Scientist: Which surface of the target, a bacterial restriction endonuclease, does this nanobody cover? Here are the sequences.

Target: MAISKEKKDMISEVIKDILISRTDSFPPIDFQNRNAPFHDLILKAFEKQLKQIKVPTAYLVAISSWLHGLSTSLGNGFEALAHILSGGYKRKYSSGFTLRVKEAQASNIETIIRELKSNIKYKPDLVRENNLIFKINNLEREVDALGFTVDNFREETDFIEGIELKSVRPNAGEGRGEKQKILYAKAALKLLHPSKDIKYYVGFPFDPTSDSPTGYNKERFFNYLIEFKKYFSYDEVLLASELWDHLSGEENTMDQIFEIITQTIKTVVK

Starting binder: DVQLQASGGGSVQAGGSLRLSCVASQNISPSTTMGWYRQVPGSQRERVALIADDLTLYAGSVEGRFTISRDNAKNSIYLQMNNLKPEDSAVYYCRAGSGTDYWGQGTQVTVSS

Structure prediction before any mutation:
């Protein structure tokens, strides 16, 4: 089935906002003043390579900053698209009063993290981990859980689903921190909603290791990531077209998004 | 040519409410995206809320506090803004998305602490 007309139109408006913002912020061709003294000095070491580009160093620094802004805009765009496609929304849970876990849940989380970090005996195991962190003893005291934000939050009658969206390669150390955050989020959500199934994924909008724009391979992708496979199983990750089809409940969603972007560019770029 | 007239802005204290209205000079298809944007001087315009048919999208900073709605008989959209905060202070613009972008002239919202 296809994405609905109103969803396609709203996605197009989100893309227009990105295009207009990036156009309005594009460095003018005569840009000369960017104070980046460390970049200027270090880039002199690469003068031979930079001669081939025939672009002033100040303009390269400006373009690099603009590209960072584009990456930020795309990340926000991916969140908006996820909300449009799934009916989800961004939800923040502050630490303390509304976000708590049982003492045994916290102890089990820290044990899981320690075991995975050692990388000796234990590998990521979603079923085992859920069994440990969803075990609730009503007689135990509650302790405060760390606050967290869910990029795409959905609450249905029988389940809650959280998705953390990642648009760039996680750096070293991010795997442990994300895993810990997700385990506490799931445990806290289960305590708040004992009768619901708690689902939580890390979503990647595309697979940079794929030969095709919509294709993916989880084994190749996990080998590309830094230390992520120490902490996450394939079942915890939604990648490229898998992510987009999951969000929409339709097939070929990523291709449809590309078509919307292509048509939207025609309406903005004359 | 479609003209959009925004109104309903004003000054309120933090925690207060305002309702913005935007009237289009012509009928706009319900499936066409309309919405509200806001801008503080010196900053880029920020998307606040969009509506197309029954589909809505909200900025994370206003989720749960603002509600966008449409009255097709009056060619109007509305933004109900509750529990207002000083950081909501801005000029609010309505927009209708079509082949050519249509913008209202804006209405000032000022929230004092």
């Amino acid at each position: 089935m296809a994405i609905s007309k109103e969803k396609k139109d709203m996605i197009s408006e989100v893309i227009k906002d990105i295009l207009i913002s990036r156009t309005d912020s594009f460095p003018p061709i005569d840009f000369q003043n960017r104070n980046a003294p460390f970049h200027d000095l270090i880039l002199k070491a690469f003068e031979k390579q930079l001669k081939q580009i025939k672009v002033p160093t100040a303009y390269l620094v400006a373009i690099s900053s603009w590209l960072h802004g584009l990456s930020t805009s795309l990340g926000n765009g991916f969140e908006a698209l996820a909300h449009i496609l799934s009916g989800g929304y961004k939800r923040k849970y502050s630490s303390g009063f509304t976000l708590r876990v049982k003492e045994a849940q916290a102890s089990n989380i820290e044990t899981i993290i320690r075991e995975l970090k050692s990388n000796i005996k234990y590998k990521p195991d979603l079923v085992r981990e859920n069994n440990l962190i969803f075990k609730i003893n009503n007689l135990e005291r509650e302790v405060d859980a760390l606050g967290f934000t869910v990029d795409n939050f959905r609450e249905e009658t029988d389940f809650i689903e959280g998705i953390e969206l990642k648009s760039v390669r996680p750096n070293a150390g991010e795997g442990r921190g994300e895993k810990q955050k997700i385990l506490y989020a799931k445990a806290a959500l289960k305590l708040l909603h004992p009768s619901k199934d708690i689902k939580y994924y890390v979503g990647f909008p595309f697979d940079p290791t794929s030969d095709s724009p919509t294709g993916y391979n989880k084994e190749r992708f996990f080998n590309y990531l830094i230390e992520f496979k120490k902490y996450f199983s394939y079942d915890e990750v939604l990648l490229a077209s898998e992510l987009w089809d999951h969000l929409s409940g339709e097939e070929n969603t990523m291709d449809q998004i590309f078509e919307i972007i292509t048509q939207t560019i025609k309406t903005v770029v004359k | 040519d479609v003209q959009l007239q925004a109104s309903g802005g004003g000054s309120v204290q933090a925690g207060g409410s305002l309702r913005l209205s935007c009237v289009a000079s012509q009928n706009i298809s319900p499936s066409t995206t309309m919405g509200w944007y806001r801008q503080v001087p010196g900053s880029q315009r920020e998307r606040v809320a969009l509506i197309a048919d029954d589909l809505t999208l909200y900025a994370g900073s206003v989720e749960g506090r603002f509600t966008i709605s449409r009255d097709n008989a009056k060619n109007s959209i509305y933004l109900q803004m509750n529990n207002l905060k000083p950081e909501d202070s801005a000029v609010y613009y309505c927009r209708a998305g079509s082949g050519t972008d249509y913008w209202g002239q804006g209405t000032q919202v000022t929230v004092s602490s």

Colleague: A mostly helical patch. One stretch presents the acidic Glu6, Asp9, Glu13 and Asp17 alongside Lys7, Lys16 and the hydrophobic Met10 and Val14. Ala80, His83 and Ile84 lie on another helix, and Tyr89 in a loop. Numbering is sequential along each chain, not by an antibody scheme. All the structures and binding effects here are computed, not measured.

Scientist: Should L50R, in the binder's CDR2, be avoided?

Colleague: Yes, predicted binding drops sharply. Leu50 rests against the target's Met10, whereas the mutant has no reliable placement on the target. A long, charged side chain probably suits that greasy spot poorly.

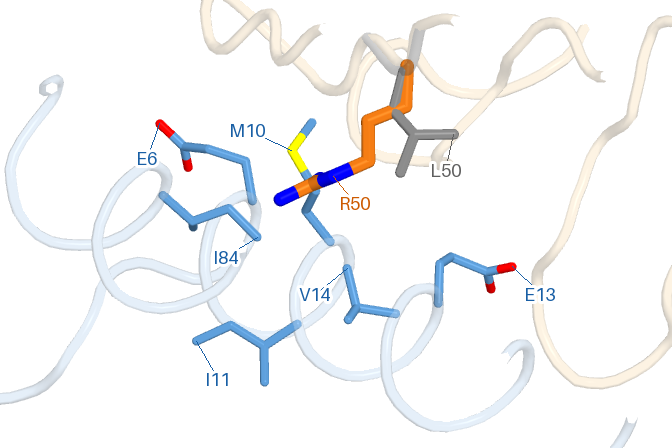
L50R overlaid on the earlier pose near target Met10, Val14 and Ile84, with the old side chain gray, the new one orange and target residues blue. Dashes in these pictures mark polar contacts in a single prediction; only those that persist from model to model count as bonds in the text.

Scientist: Would S31A/S98D strengthen the binder's grip?

Colleague: No, it is predicted to weaken it. In CDR1, Ser31 only grazes the target, as does alanine. In CDR3, Ser98 has a backbone hydrogen bond with the target's Lys16, while aspartate makes no lasting contact. The binder's Thr33 also loses its hydrogen bonds to Asp9, and its Leu55 loses touch with Glu6. Extra negative charge may be unwelcome here, but the two substitutions can't be separated.

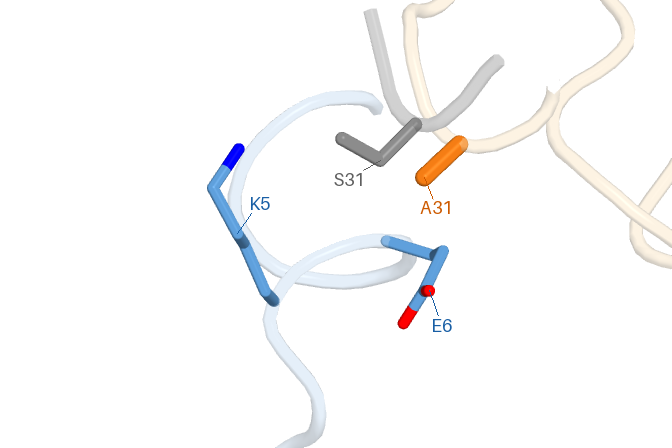
S31A beside target Lys5 and Glu6.

Scientist: Should the L57Y mutant bind worse than the best design so far, still the starting one?

Colleague: No, it should bind about the same. Leu57 in CDR2 lies against the target's Met10, Ala80 and Ile84. Tyrosine keeps the latter two and trades Met10 for His83, apparently an even exchange. Leucine stays.

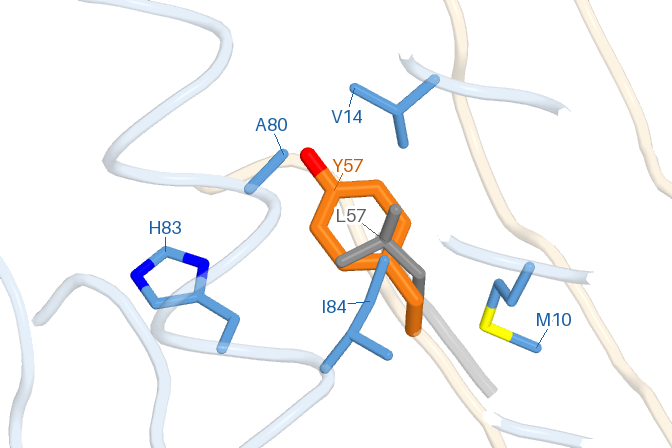
L57Y among target Met10, Ala80, His83 and Ile84.

Scientist: Judge G99K: does binding drop?

Colleague: No, predicted binding climbs, making this the best design so far. Neither glycine nor lysine at this CDR3 position holds a steady contact, and the only gain is the binder's Leu57 touching the target's His83. Positive charge may complement the acidic surface from a distance, but the contacts offer no clear explanation.

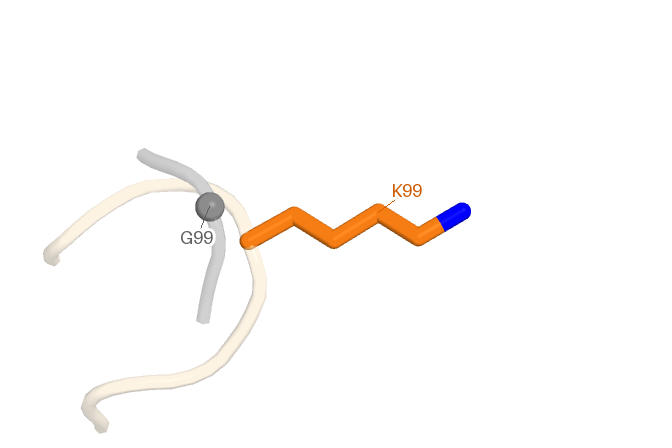
G99K, with no target residue close enough to be drawn.

Scientist: With Lys99 in place, is T33V predicted to strengthen or weaken binding?

Colleague: To strengthen it, so Val33 is carried forward too. Thr33 in CDR1 hydrogen-bonds to the target's Asp9 and sits against Glu13. Valine gives up those bonds and nestles against both residues, while the binder's Leu57 loses His83 again. Valine has threonine's shape without the hydroxyl, which suggests that fit matters more here than hydrogen bonding.

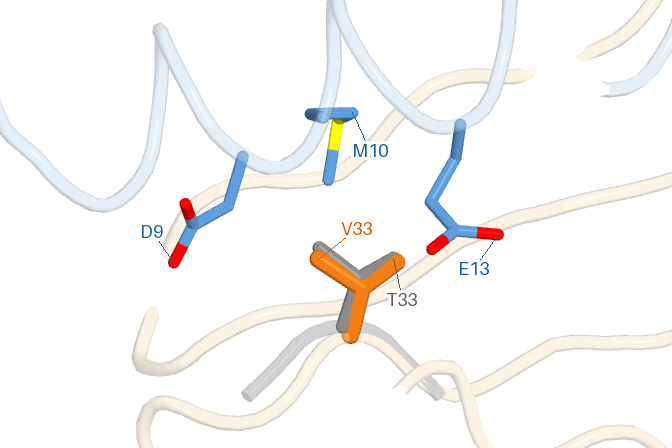
T33V next to target Asp9, Met10 and Glu13.

Scientist: Should R95I be avoided?

Colleague: Yes, predicted binding falls steeply. Arg95 in CDR3 forms salt bridges with the target's Glu13 and Asp17, despite the like charge of Lys16 nearby. Isoleucine can form neither, and no convincing complex emerges. Those bridges look like an anchor.

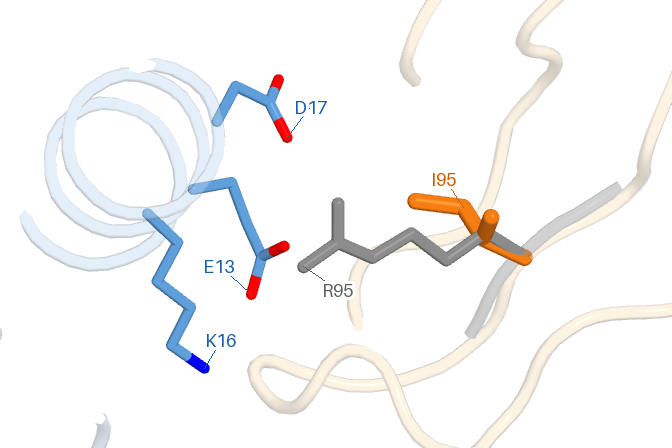
R95I overlaid on the earlier pose, facing target Glu13, Lys16 and Asp17.

Scientist: Would L55Q/D101I tighten the grip?

Colleague: No, the predicted grip is far weaker, and the binder's position becomes uncertain. Leu55 in CDR2 lies across the target's Glu6, Lys7 and Met10. Asp101 in CDR3 sits near the like-charged Glu13 but forms a salt bridge with Lys16. The mutant makes a hydrophobic contact polar and removes that bridge, and either could be responsible.

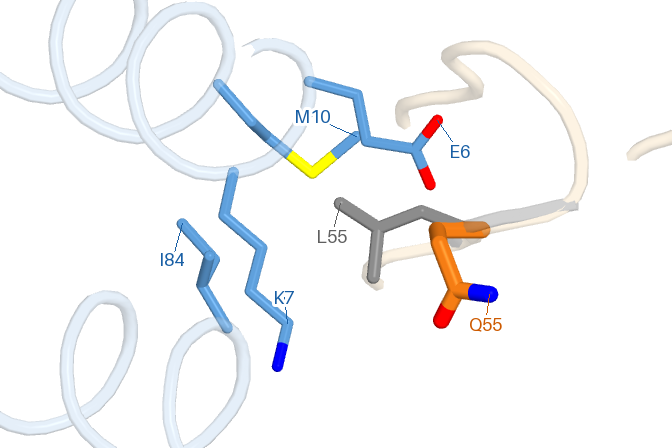
L55Q overlaid on the earlier pose near target Glu6, Lys7, Met10 and Ile84.

Scientist: Should G97K bind worse than the best design so far?

Colleague: Yes, it should bind much worse. Gly97 in CDR3 just brushes the target's Glu13. Lysine presses against it without forming a salt bridge, and the binder's Ser98 loses its backbone hydrogen bond to Lys16. The loop may need glycine's small size or flexibility, so a nearby acid is not reason enough to add a lysine.

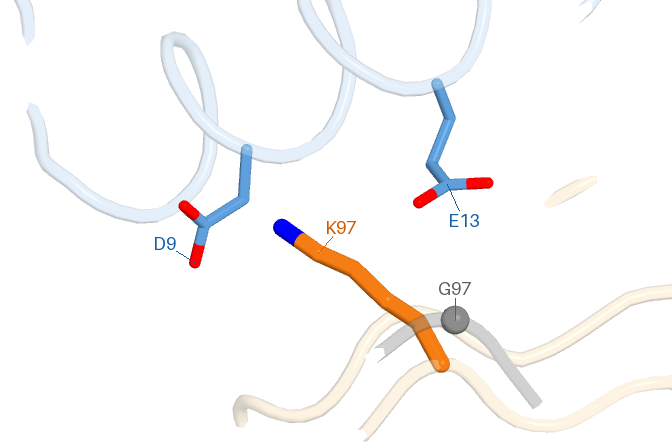
G97K beside target Asp9 and Glu13.

Scientist: Judge L50N/R95W: does binding drop?

Colleague: Yes, it drops heavily in the prediction, leaving no dependable binding arrangement. Asparagine puts a polar group where leucine meets the target's Met10, and tryptophan cannot replace arginine's bridges to Glu13 and Asp17. That fits the single substitutions at both positions, though the blame can't be divided.

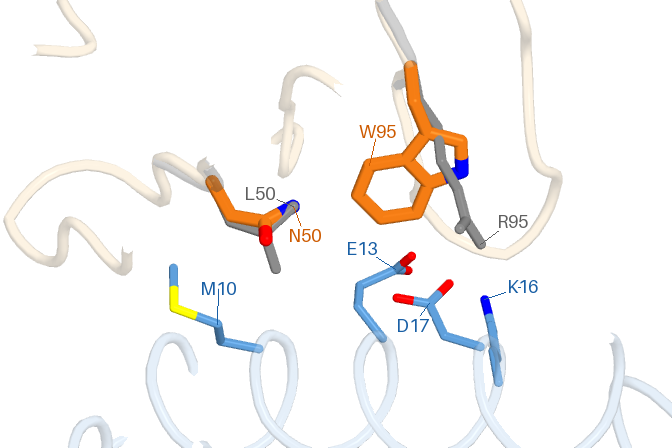
L50N/R95W overlaid on the earlier pose near target Met10, Glu13, Lys16 and Asp17.

Scientist: Is V33R predicted to strengthen or weaken binding?

Colleague: To weaken it greatly. Val33 fits against the target's Asp9 and Glu13, which might seem to invite arginine, yet the mutant finds no credible position. Since threonine and valine both fit, the likely problem is bulk.

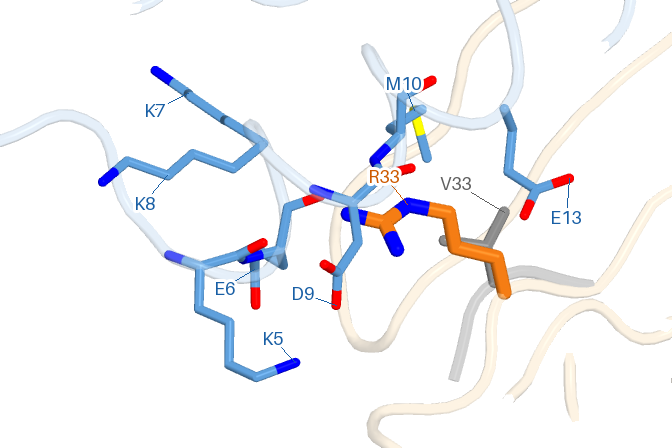
V33R overlaid on the earlier pose near target Glu6, Asp9, Met10 and Glu13.

Scientist: Should D54L/L57M be avoided?

Colleague: Yes, predicted binding plunges, and the docking is unresolved. Asp54 in CDR2 has no stable target contact, while Leu57 meets the target's Met10, Ala80 and Ile84. Since position 57 tolerates tyrosine, losing an aspartate that shapes the loop may be the trouble, but neither substitution appears alone.

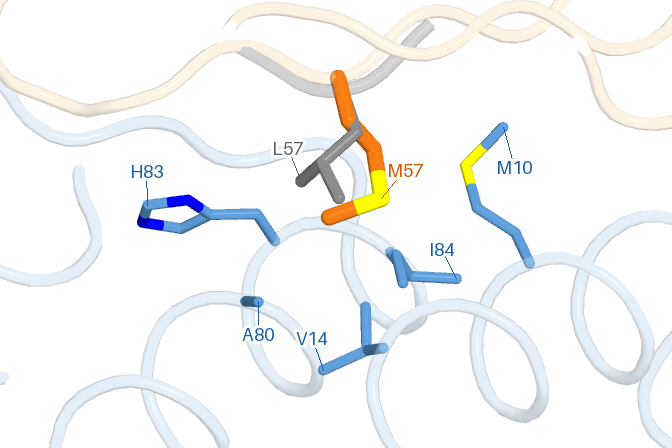
L57M overlaid on the earlier pose among target Met10, Ala80, His83 and Ile84.

Scientist: Would L55G strengthen the grip?

Colleague: No, it is expected to weaken it severely. Leucine covers the target's Met10 and presumably the carbon stretches of Glu6 and Lys7. Glycine has no side chain to do that, and the complex can't be placed with confidence. With only this substitution made, the result points to Leu55 as a major support.

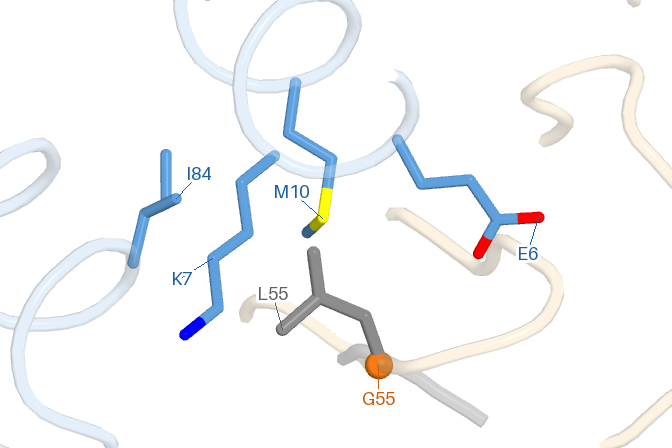
L55G near target Glu6, Lys7, Met10 and Ile84.

Scientist: Should L50T/D53P bind worse than the best design so far?

Colleague: Yes, it should be far worse, with no trustworthy pose. Threonine is shorter and more polar than the leucine on the target's Met10. Proline removes Asp53's like-charge contact with Glu6 but may distort CDR2. Either could do the damage, although every mutant lacking Leu50 fares badly.

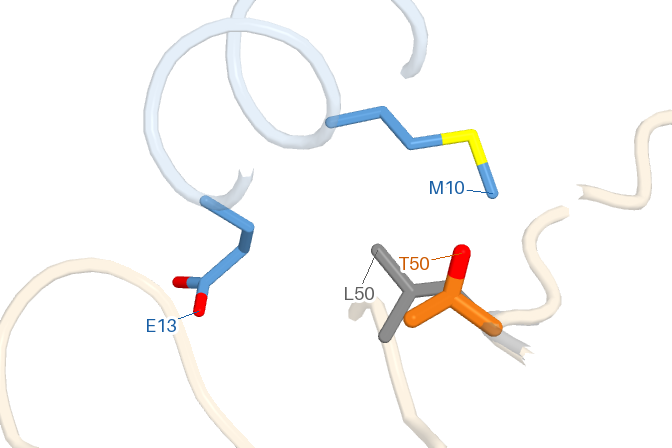
L50T beside target Met10 and Glu13.

Scientist: Judge L57I: does binding drop?

Colleague: Yes, predicted binding drops. Isoleucine keeps leucine's contacts with the target's Met10 and Ile84 but swaps Ala80 for His83. Elsewhere the binder's Val33 gains Met10 and its Leu55 loses Glu6. Leucine and tyrosine both reach Ala80, so that contact may matter, or branching near the backbone may fit poorly.

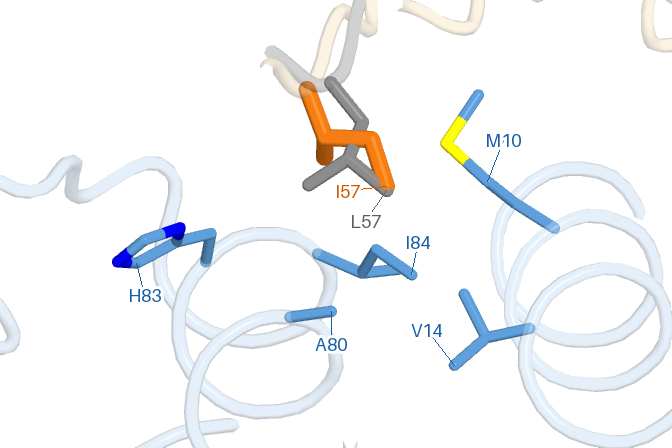
L57I among target Met10, Ala80, His83 and Ile84.

Scientist: Is P30S/D53K predicted to strengthen or weaken binding?

Colleague: To strengthen it, and this becomes the best design so far. Position 30 in CDR1 makes no sustained contact as proline or serine. At position 53, aspartate lies against the target's Glu6, negative beside negative, while lysine keeps the contact and forms a salt bridge. That reversal is the plausible cause, though a contribution from Ser30 can't be excluded.

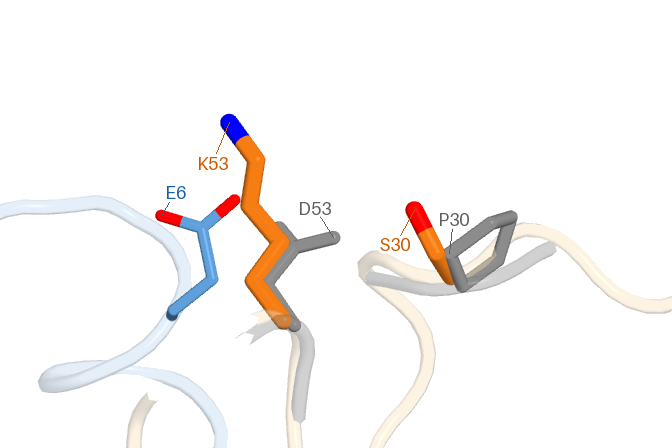
P30S/D53K, shown with target Glu6.

Scientist: Should A52S be avoided?

Colleague: Not necessarily; it is predicted to be neutral. Ala52 in CDR2 touches the target's Glu6. Serine adds a hydrogen bond to it, as do the backbones of the binder's Lys53 and Asp54. However, Lys53 loses its salt bridge and packing, Ser31 loses contact with Glu6, and Asp54 brings its negative charge close. Gains and losses seem to cancel, so alanine stays.

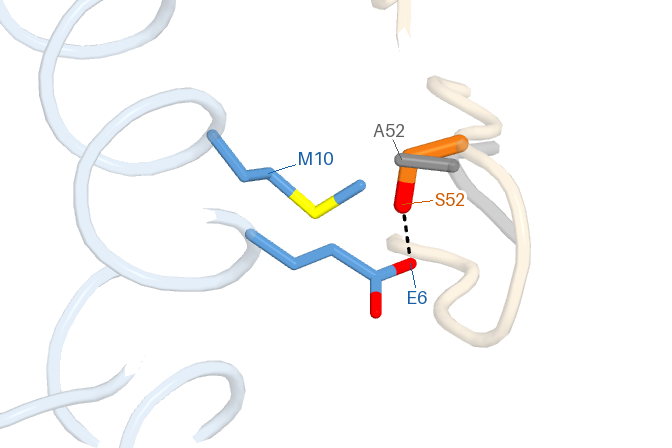
A52S beside target Glu6 and Met10.

Scientist: Which design comes out best overall?

Colleague: The one carrying P30S/T33V/D53K/G99K. It is predicted to bind far better than the starting design, with a confidently modelled interface.

Final binder: DVQLQASGGGSVQAGGSLRLSCVASQNISSSTVMGWYRQVPGSQRERVALIAKDLTLYAGSVEGRFTISRDNAKNSIYLQMNNLKPEDSAVYYCRAGSKTDYWGQGTQVTVSS

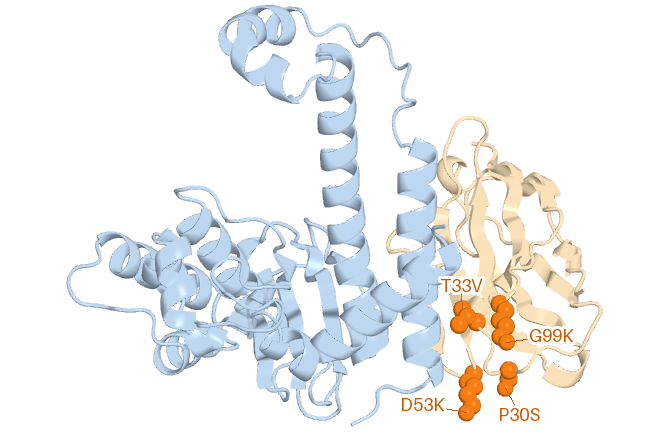
The whole final complex, with the target pale blue, the binder pale orange and the side chains that differ from the start as orange spheres.

Scientist: So what does this target want from a binder?

Colleague: The predictions favor hydrophobic cover around the target's Met10, supplied by the binder's Leu50, Leu55 and compact Val33. Beside them, leucine or tyrosine at position 57 suits the target's Ala80 and Ile84.

They also favor well-placed positive charge, with the binder's Arg95 at Glu13 and probably its Lys53 at Glu6. Lys99 helps without a steady contact. In the framework, never varied here, Tyr37 and Arg47 engage the target's Asp17, Gln44 hydrogen-bonds to Ser21, and Glu63 rests on Tyr89.

They argue against long, charged side chains at binder positions 33, 50 and 97, against stripping away Leu55 or Arg95, and against isoleucine at 57. On this surface, a charge seems to help only where there is room for it, and extra hydrogen bonds alone don't ensure better predicted binding.